# Minibinder variants against a CobW C-terminal domain-containing protein

The target is a CobW C-terminal domain-containing protein from Paracoccus methylarcula.

Target sequence: MPVPARGHVPTPAPHGQFASLLLTPDGLVDAEGLAQALAGDPDITRAKGFVPTRTGLALLHVVGHRNSVEAATGDHPVGVVCIGLKGRLDPARLNRAMSDAEAAVRPVS

Starting binder: MEYAYADFHFEFFGGDLIGAAQFYDKNDNPLLTVASDADKGFKVDYVKEEDPNLSKKEAKKLIKIAKKAIKKEYKKELKKLQ

Modelled complex:
């Protein structure tokens, strides 16, 4: 919701507003691969969340084109929140990025 | 240069508040994009200067506004859990 500056007459937001999307993994995730894919997505302003990996729960951060993955501390719900401009977040594309990251973890045994 | 308005978005997920803000001038040109969350002590995780003429001093001021809004929203969300 747009908030006018102090001392200005309020104006409506003429641009698209931010929206969010929750990506939920069904299994183990290549967290680094997912983070790189999301950081490469020009429609994502911010992504943050927790995904299960072979070595435990991982914290994923994406801010603009930067990303990081680290071991999570404490209890957290599983999922990745993506924030971007409304109408530009594509659920099909983002869910595919998650599915691809899950497929990347499946070893051939 | 003064901003005219900001667009804020908050997502509360598992006790964490994740926020984003985009600041605009009076002509609806974007000035700055800020991302922050409460889990990291309200630290700014991302700053994108949308207007190359935006000074560092003005950008710092806008970042403060964004952090204050996120902190207020986080306190509001915590009250819902009490």

Binding was never measured; all structures and outcomes here are computed predictions.

1. Change: H9Y, D37W and Y46S. Predicted effect on the binder's hold on the target: far looser. In the starting binder, His9 hydrogen-bonds to the target's Ser20 and Phe18 backbone, Asp37 forms salt bridges with its Arg46 and Lys48, and Tyr46 rests against its Val63 and Gly64. The variant cannot be placed reliably, so its contacts are unknown, though tryptophan has no charge to replace the aspartate's. The starting design remains the current lead.

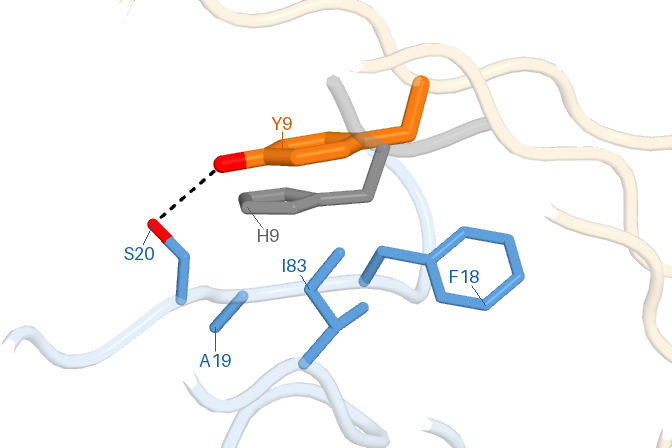
H9Y near the target's Phe18, Ala19, Ser20 and Ile83, with the old side chain gray, the new one orange and target residues blue. Throughout, dashed lines are the polar contacts of just the one model drawn; the text goes by what most predictions agree on, which may be fewer bonds.

2. Binding with E11H, A35S and D45E is predicted to improve greatly. On the binder's first strand, His11 keeps the glutamate's hydrogen bond to target Ser20 and contact with target Val81. Binder Ser35 still meets target Arg46, and binder Glu45 keeps a salt bridge to it while losing touch with target Val63 and Arg66. A largely neutral ring may suit the greasy Val81 better than a carboxylate, but no single swap can be credited. All three carry forward.

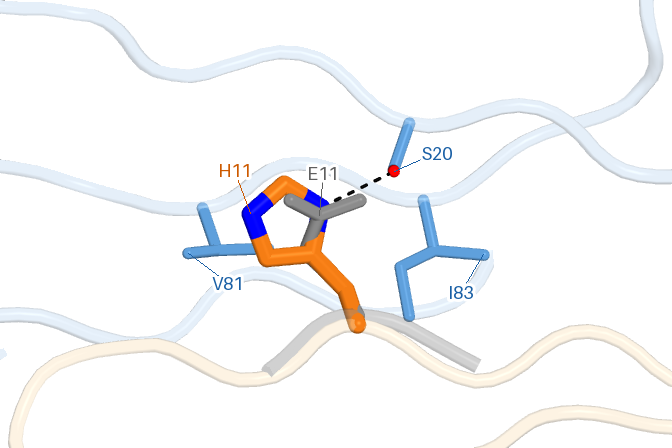
E11H beside the target's Ser20, Val81 and Ile83.

3. The complex between the target and the D7E, Q22M, D37E variant is modelled as much weaker than with the current lead. Binder Glu7 lacks the aspartate's hydrogen bond to the target's Phe18 backbone, while Met22 touches that residue as glutamine did. The binder shifts, and both Glu37 and the unchanged Asp39 end up without salt bridges to the target's Arg46/Lys48 pair. Charge is conserved, so side-chain length may matter here.

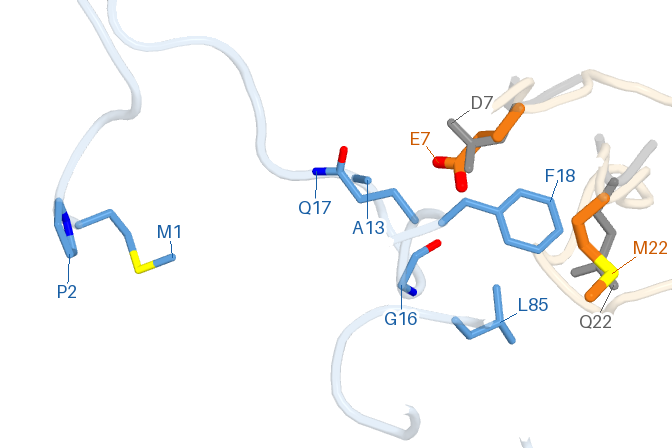
D7E and Q22M, with target residues including Gly16, Gln17 and Phe18.

4. It would seem from the prediction that Q22L leaves affinity about where it was. On the binder's second strand, leucine lies against target Phe18 just as glutamine did, although the binder moves. A hydrophobic side chain is a natural partner for that ring, but alone it brings no clear gain and is not adopted.

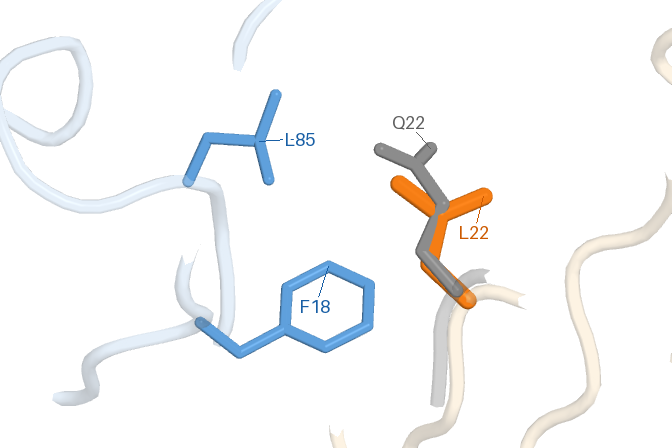
Q22L with the target's Phe18 and Leu85.

5. Change: A20V, Q22L and L78I. Expected effect on the binder's hold: tighter. Binder Val20 reaches target Ile83 as well as the Phe18 that alanine touched, Leu22 stays on Phe18, and helix position 78 has no lasting target contact either way. In the shifted complex, binder Thr33 also meets Phe18, while Asp7 loses its hydrogen bond there. Since Q22L alone made little difference, fuller hydrophobic packing by valine is a plausible, unproven explanation. This variant becomes the current lead.

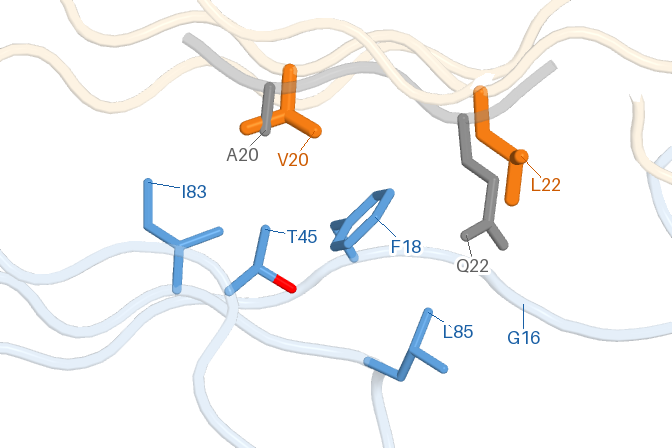
A20V and Q22L near the target's Phe18, Thr45 and Ile83.

6. Binding with H11V, I18E and L22H worsens sharply in the model. Binder Val11 touches target Val81 and Ile83 but cannot hydrogen-bond to target Ser20, and binder His9 loses both its hydrogen bonds as the complex rearranges. Binder Glu18 gains a salt bridge to target Arg46 but gives up isoleucine's contact with Ile83; His22 remains on target Phe18. The new charge pair apparently cannot offset the losses, and the lead stays.

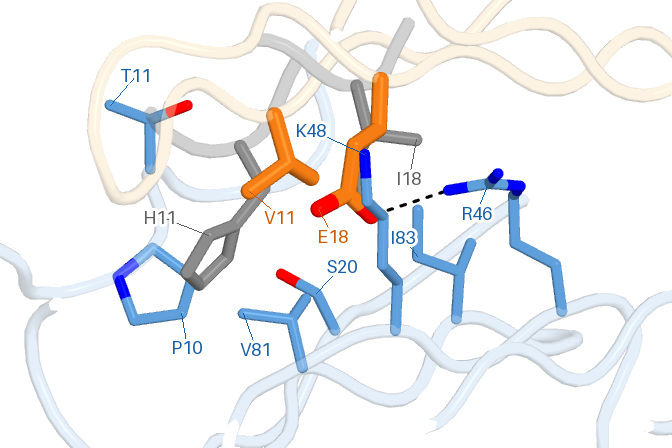
H11V and I18E among the target's Ser20, Arg46, Lys48, Val81 and Ile83.

7. The complex of the target with the F8A, L22I, D37Y variant is predicted to be far less tight than with the current lead. Binder position 8 makes only glancing contacts before and after, and Ile22 keeps leucine's contact with target Phe18. Uncharged Tyr37 merely brushes the target's Arg46 and Lys48, and binder Asp39 also loses its salt bridge as the binder moves. The missing charge pairs are a likely cause, though removing Phe8 could also unsettle the binder's fold.

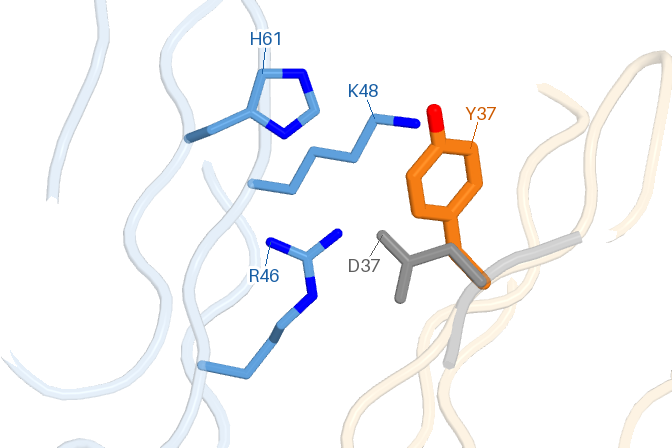
D37Y facing the target's Arg46, Lys48 and His61.

8. The model suggests that F13H, D16T and V20G leave affinity much lower. In the lead, binder Phe13 covers the target's Leu22, Pro77, Val78, Gly79 and Val81, Asp16 pairs with target Lys48, and Val20 meets target Phe18 and Ile83. No dependable arrangement emerges for the variant. Each swap removes hydrophobic surface or charge from a contact, and glycine tends to destabilize strands, so any of them could contribute.

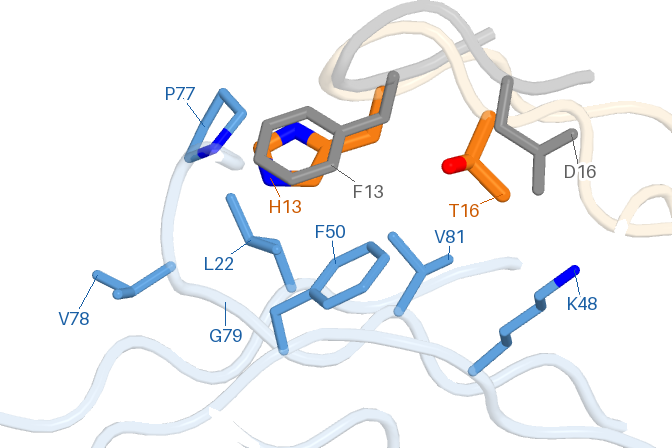
F13H and D16T, with target residues including Leu22, Lys48, Pro77 and Val81.

9. Change: D28R. Computed effect on the binder's hold: neither tighter nor looser. Asp28, in a binder loop, touches target Pro14, whereas arginine finds no consistent partner. That a charge reversal matters so little suggests the contact is peripheral. Asp28 is retained.

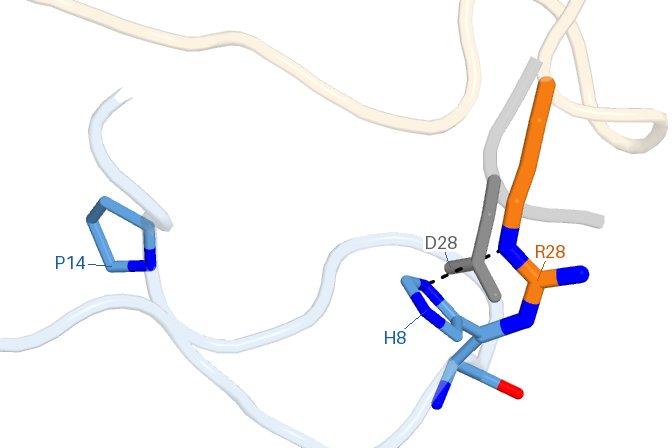
D28R near the target's His8 and Pro14.

10. Binding with D7E, L22P and Y46F is expected to worsen. Binder Glu7 only skims target Gln17, which aspartate rested against, and Pro22 still meets target Phe18. Binder Phe46 keeps tyrosine's contacts with target Thr45 and Val63, trading Gly64 for Arg46. These modest changes do not clearly explain the result; proline, which lacks a backbone NH, may disturb the binder's second strand. The lead is unchanged.

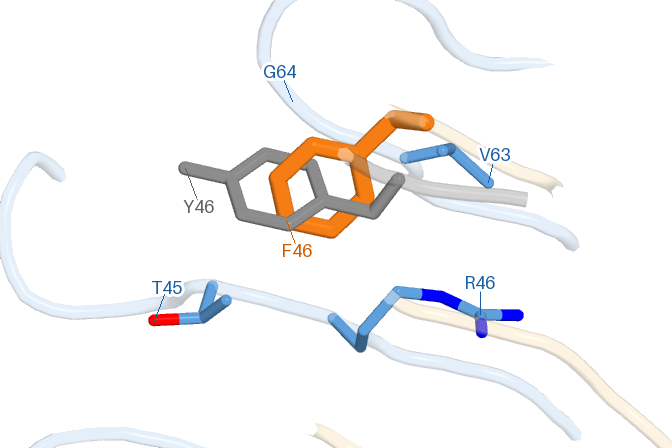
Y46F beside the target's Thr45, Arg46, Val63 and Gly64.

11. The complex between the target and the V34T variant is predicted to be tighter than with the current lead. Neither valine nor threonine at this spot on the binder's third strand stays in touch with the target, so the effect is presumably indirect. The binder settles differently: its His9 gains target Ile83 and its Val20 gains target Thr45 and Arg46, while its Thr33, Ser35 and Glu45 lose packing contacts. Why the swap causes this is unclear. Thr34 joins the lead.

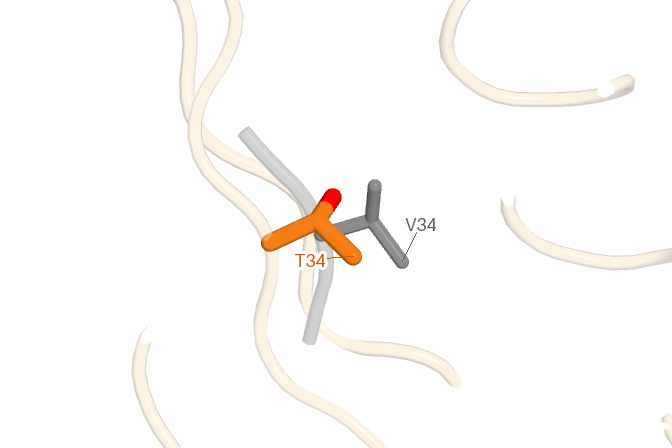
V34T, with no target residue close enough to be drawn.

12. It would seem that F13L leaves modelled affinity lower. Binder Phe13, on the first strand, spans the target's patch of Leu22, Pro77, Val78, Gly79 and Val81; leucine reaches only Val81. With just one swap involved, the likely lesson is that this patch needs the breadth of a ring as well as hydrophobicity. Phe13 stays.

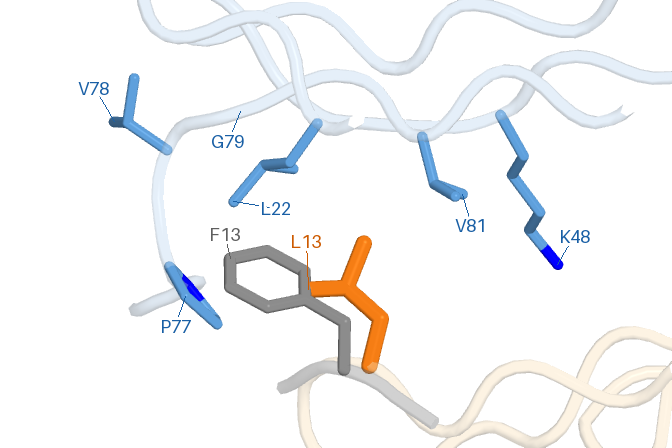
F13L at the target's Leu22, Pro77, Val78, Gly79 and Val81.

13. Change: Y46L. Predicted effect on the binder's hold: essentially none. In the current lead, this fourth-strand residue hydrogen-bonds to target Arg66 through its backbone, and leucine does the same. The aromatic ring therefore seems dispensable in this arrangement, but with nothing gained the lead keeps tyrosine.

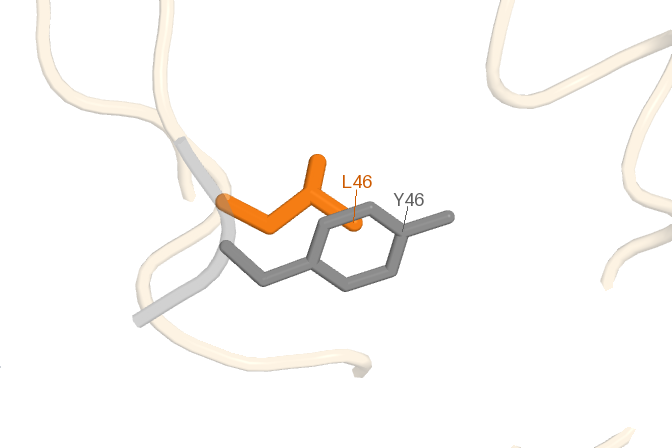
Y46L, with no target residue near enough to appear.

14. Binding with D7E, I18M and T33S is computed to worsen considerably. Binder Glu7 loses the hydrogen bond that Asp7 makes to the target's Gln17 backbone. Binder Met18 keeps isoleucine's contacts with target Lys48, Val81 and Ile83 and adds Arg46, while position 33 grazes target Thr45 either way. The contacts hardly account for so large a drop; losing two β-branched residues, which favor strands, may add to it. None of the swaps is kept.

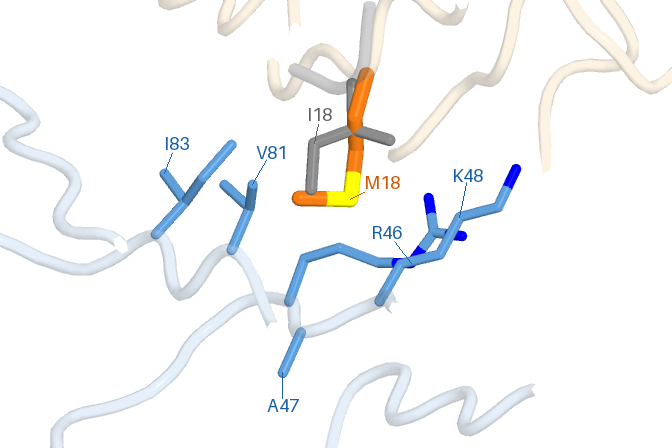
I18M among the target's Arg46, Lys48, Val81 and Ile83.

15. The complex of the target with the E45D variant is modelled as about as tight as with the current lead. Binder Glu45 now has only fleeting contact with target Val63 and Arg66, and the restored aspartate has no regular partner. Its earlier salt bridge is already gone, which may be why length matters little. Glu45 remains.

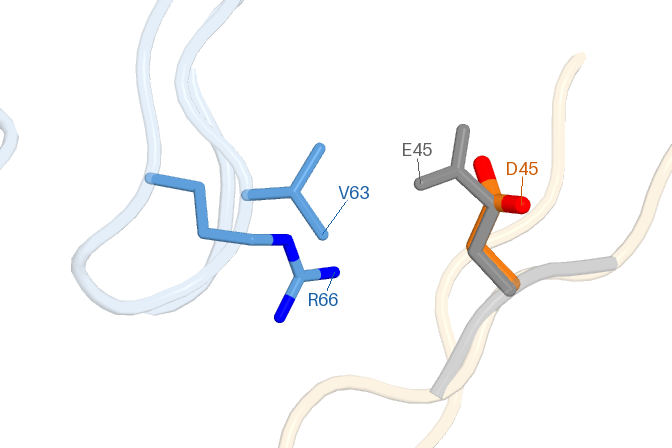
E45D near the target's Val63 and Arg66.

16. It would seem that G14Y, V20I and Y46I leave predicted affinity lower. Tyr14, in a binder loop, leans on target Pro77, which glycine scarcely reached. Binder Ile20 touches the same target residues as valine, and Ile46 keeps the backbone bond to target Arg66. However, binder His9 loses packing against target Ser20, and binder Phe13 against target Val78. The added bulk may displace these neighbors, or the loop may need glycine's flexibility. The lead stands.

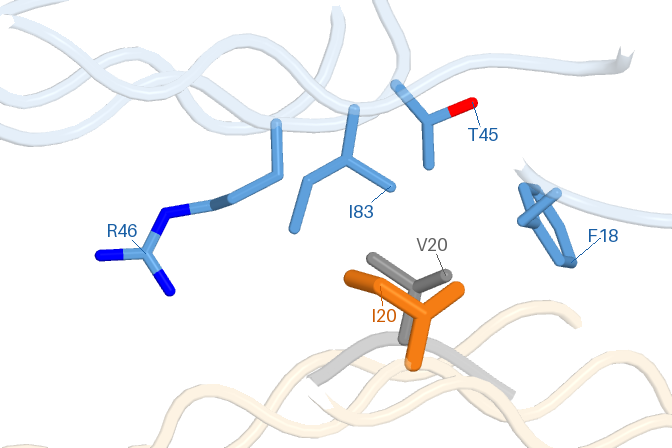
V20I with the target's Phe18, Thr45, Arg46 and Ile83.

The best design overall is variant 11, which carries E11H, A20V, Q22L, V34T, A35S, D45E and L78I and is predicted to bind far better than the starting binder.

Final binder: MEYAYADFHFHFFGGDLIGVALFYDKNDNPLLTTSSDADKGFKVEYVKEEDPNLSKKEAKKLIKIAKKAIKKEYKKEIKKLQ

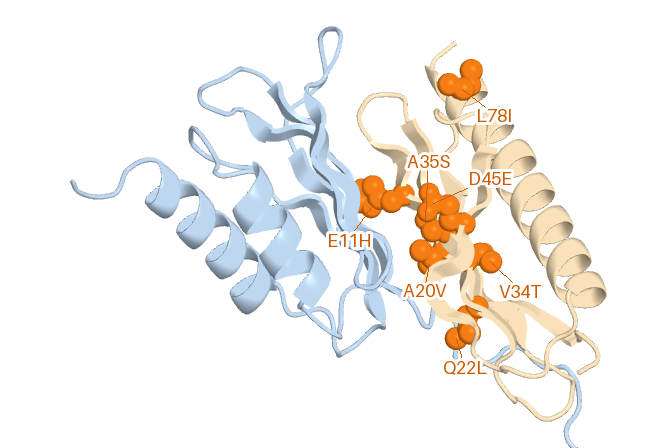
The final complex, with the target pale blue, the binder pale orange and side chains that differ from the start as orange spheres.

The predictions favor a binder that covers the hydrophobic face of the target's strands while satisfying the polar groups on it. The clearest preference is for a broad nonpolar ring at binder position 13, over the target's Leu22, Pro77 and Val81. Binder Ile18, Val20 and Leu22 extend the cover across the target's Val81, Ile83 and Phe18. Binder His9 and His11 both hydrogen-bond to target Ser20, and Asp7 and His9 to the nearby target backbone. The target's Arg46 and Lys48 are best met by short acidic side chains, the binder's Asp16, Asp37 and Asp39, with Ser35 adding a hydrogen bond to Arg46. Threonine is favored over valine at binder position 34, away from the contact surface, while positions 28, 45 and 46 each tolerate the single swap tried.

The predictions argue against shrinking binder Phe13. They also disfavor replacing the binder's Asp37 or lengthening its Asp7, removing its hydrogen bonds to target Ser20, and putting glycine or proline into its second strand, although those swaps were only tried alongside others.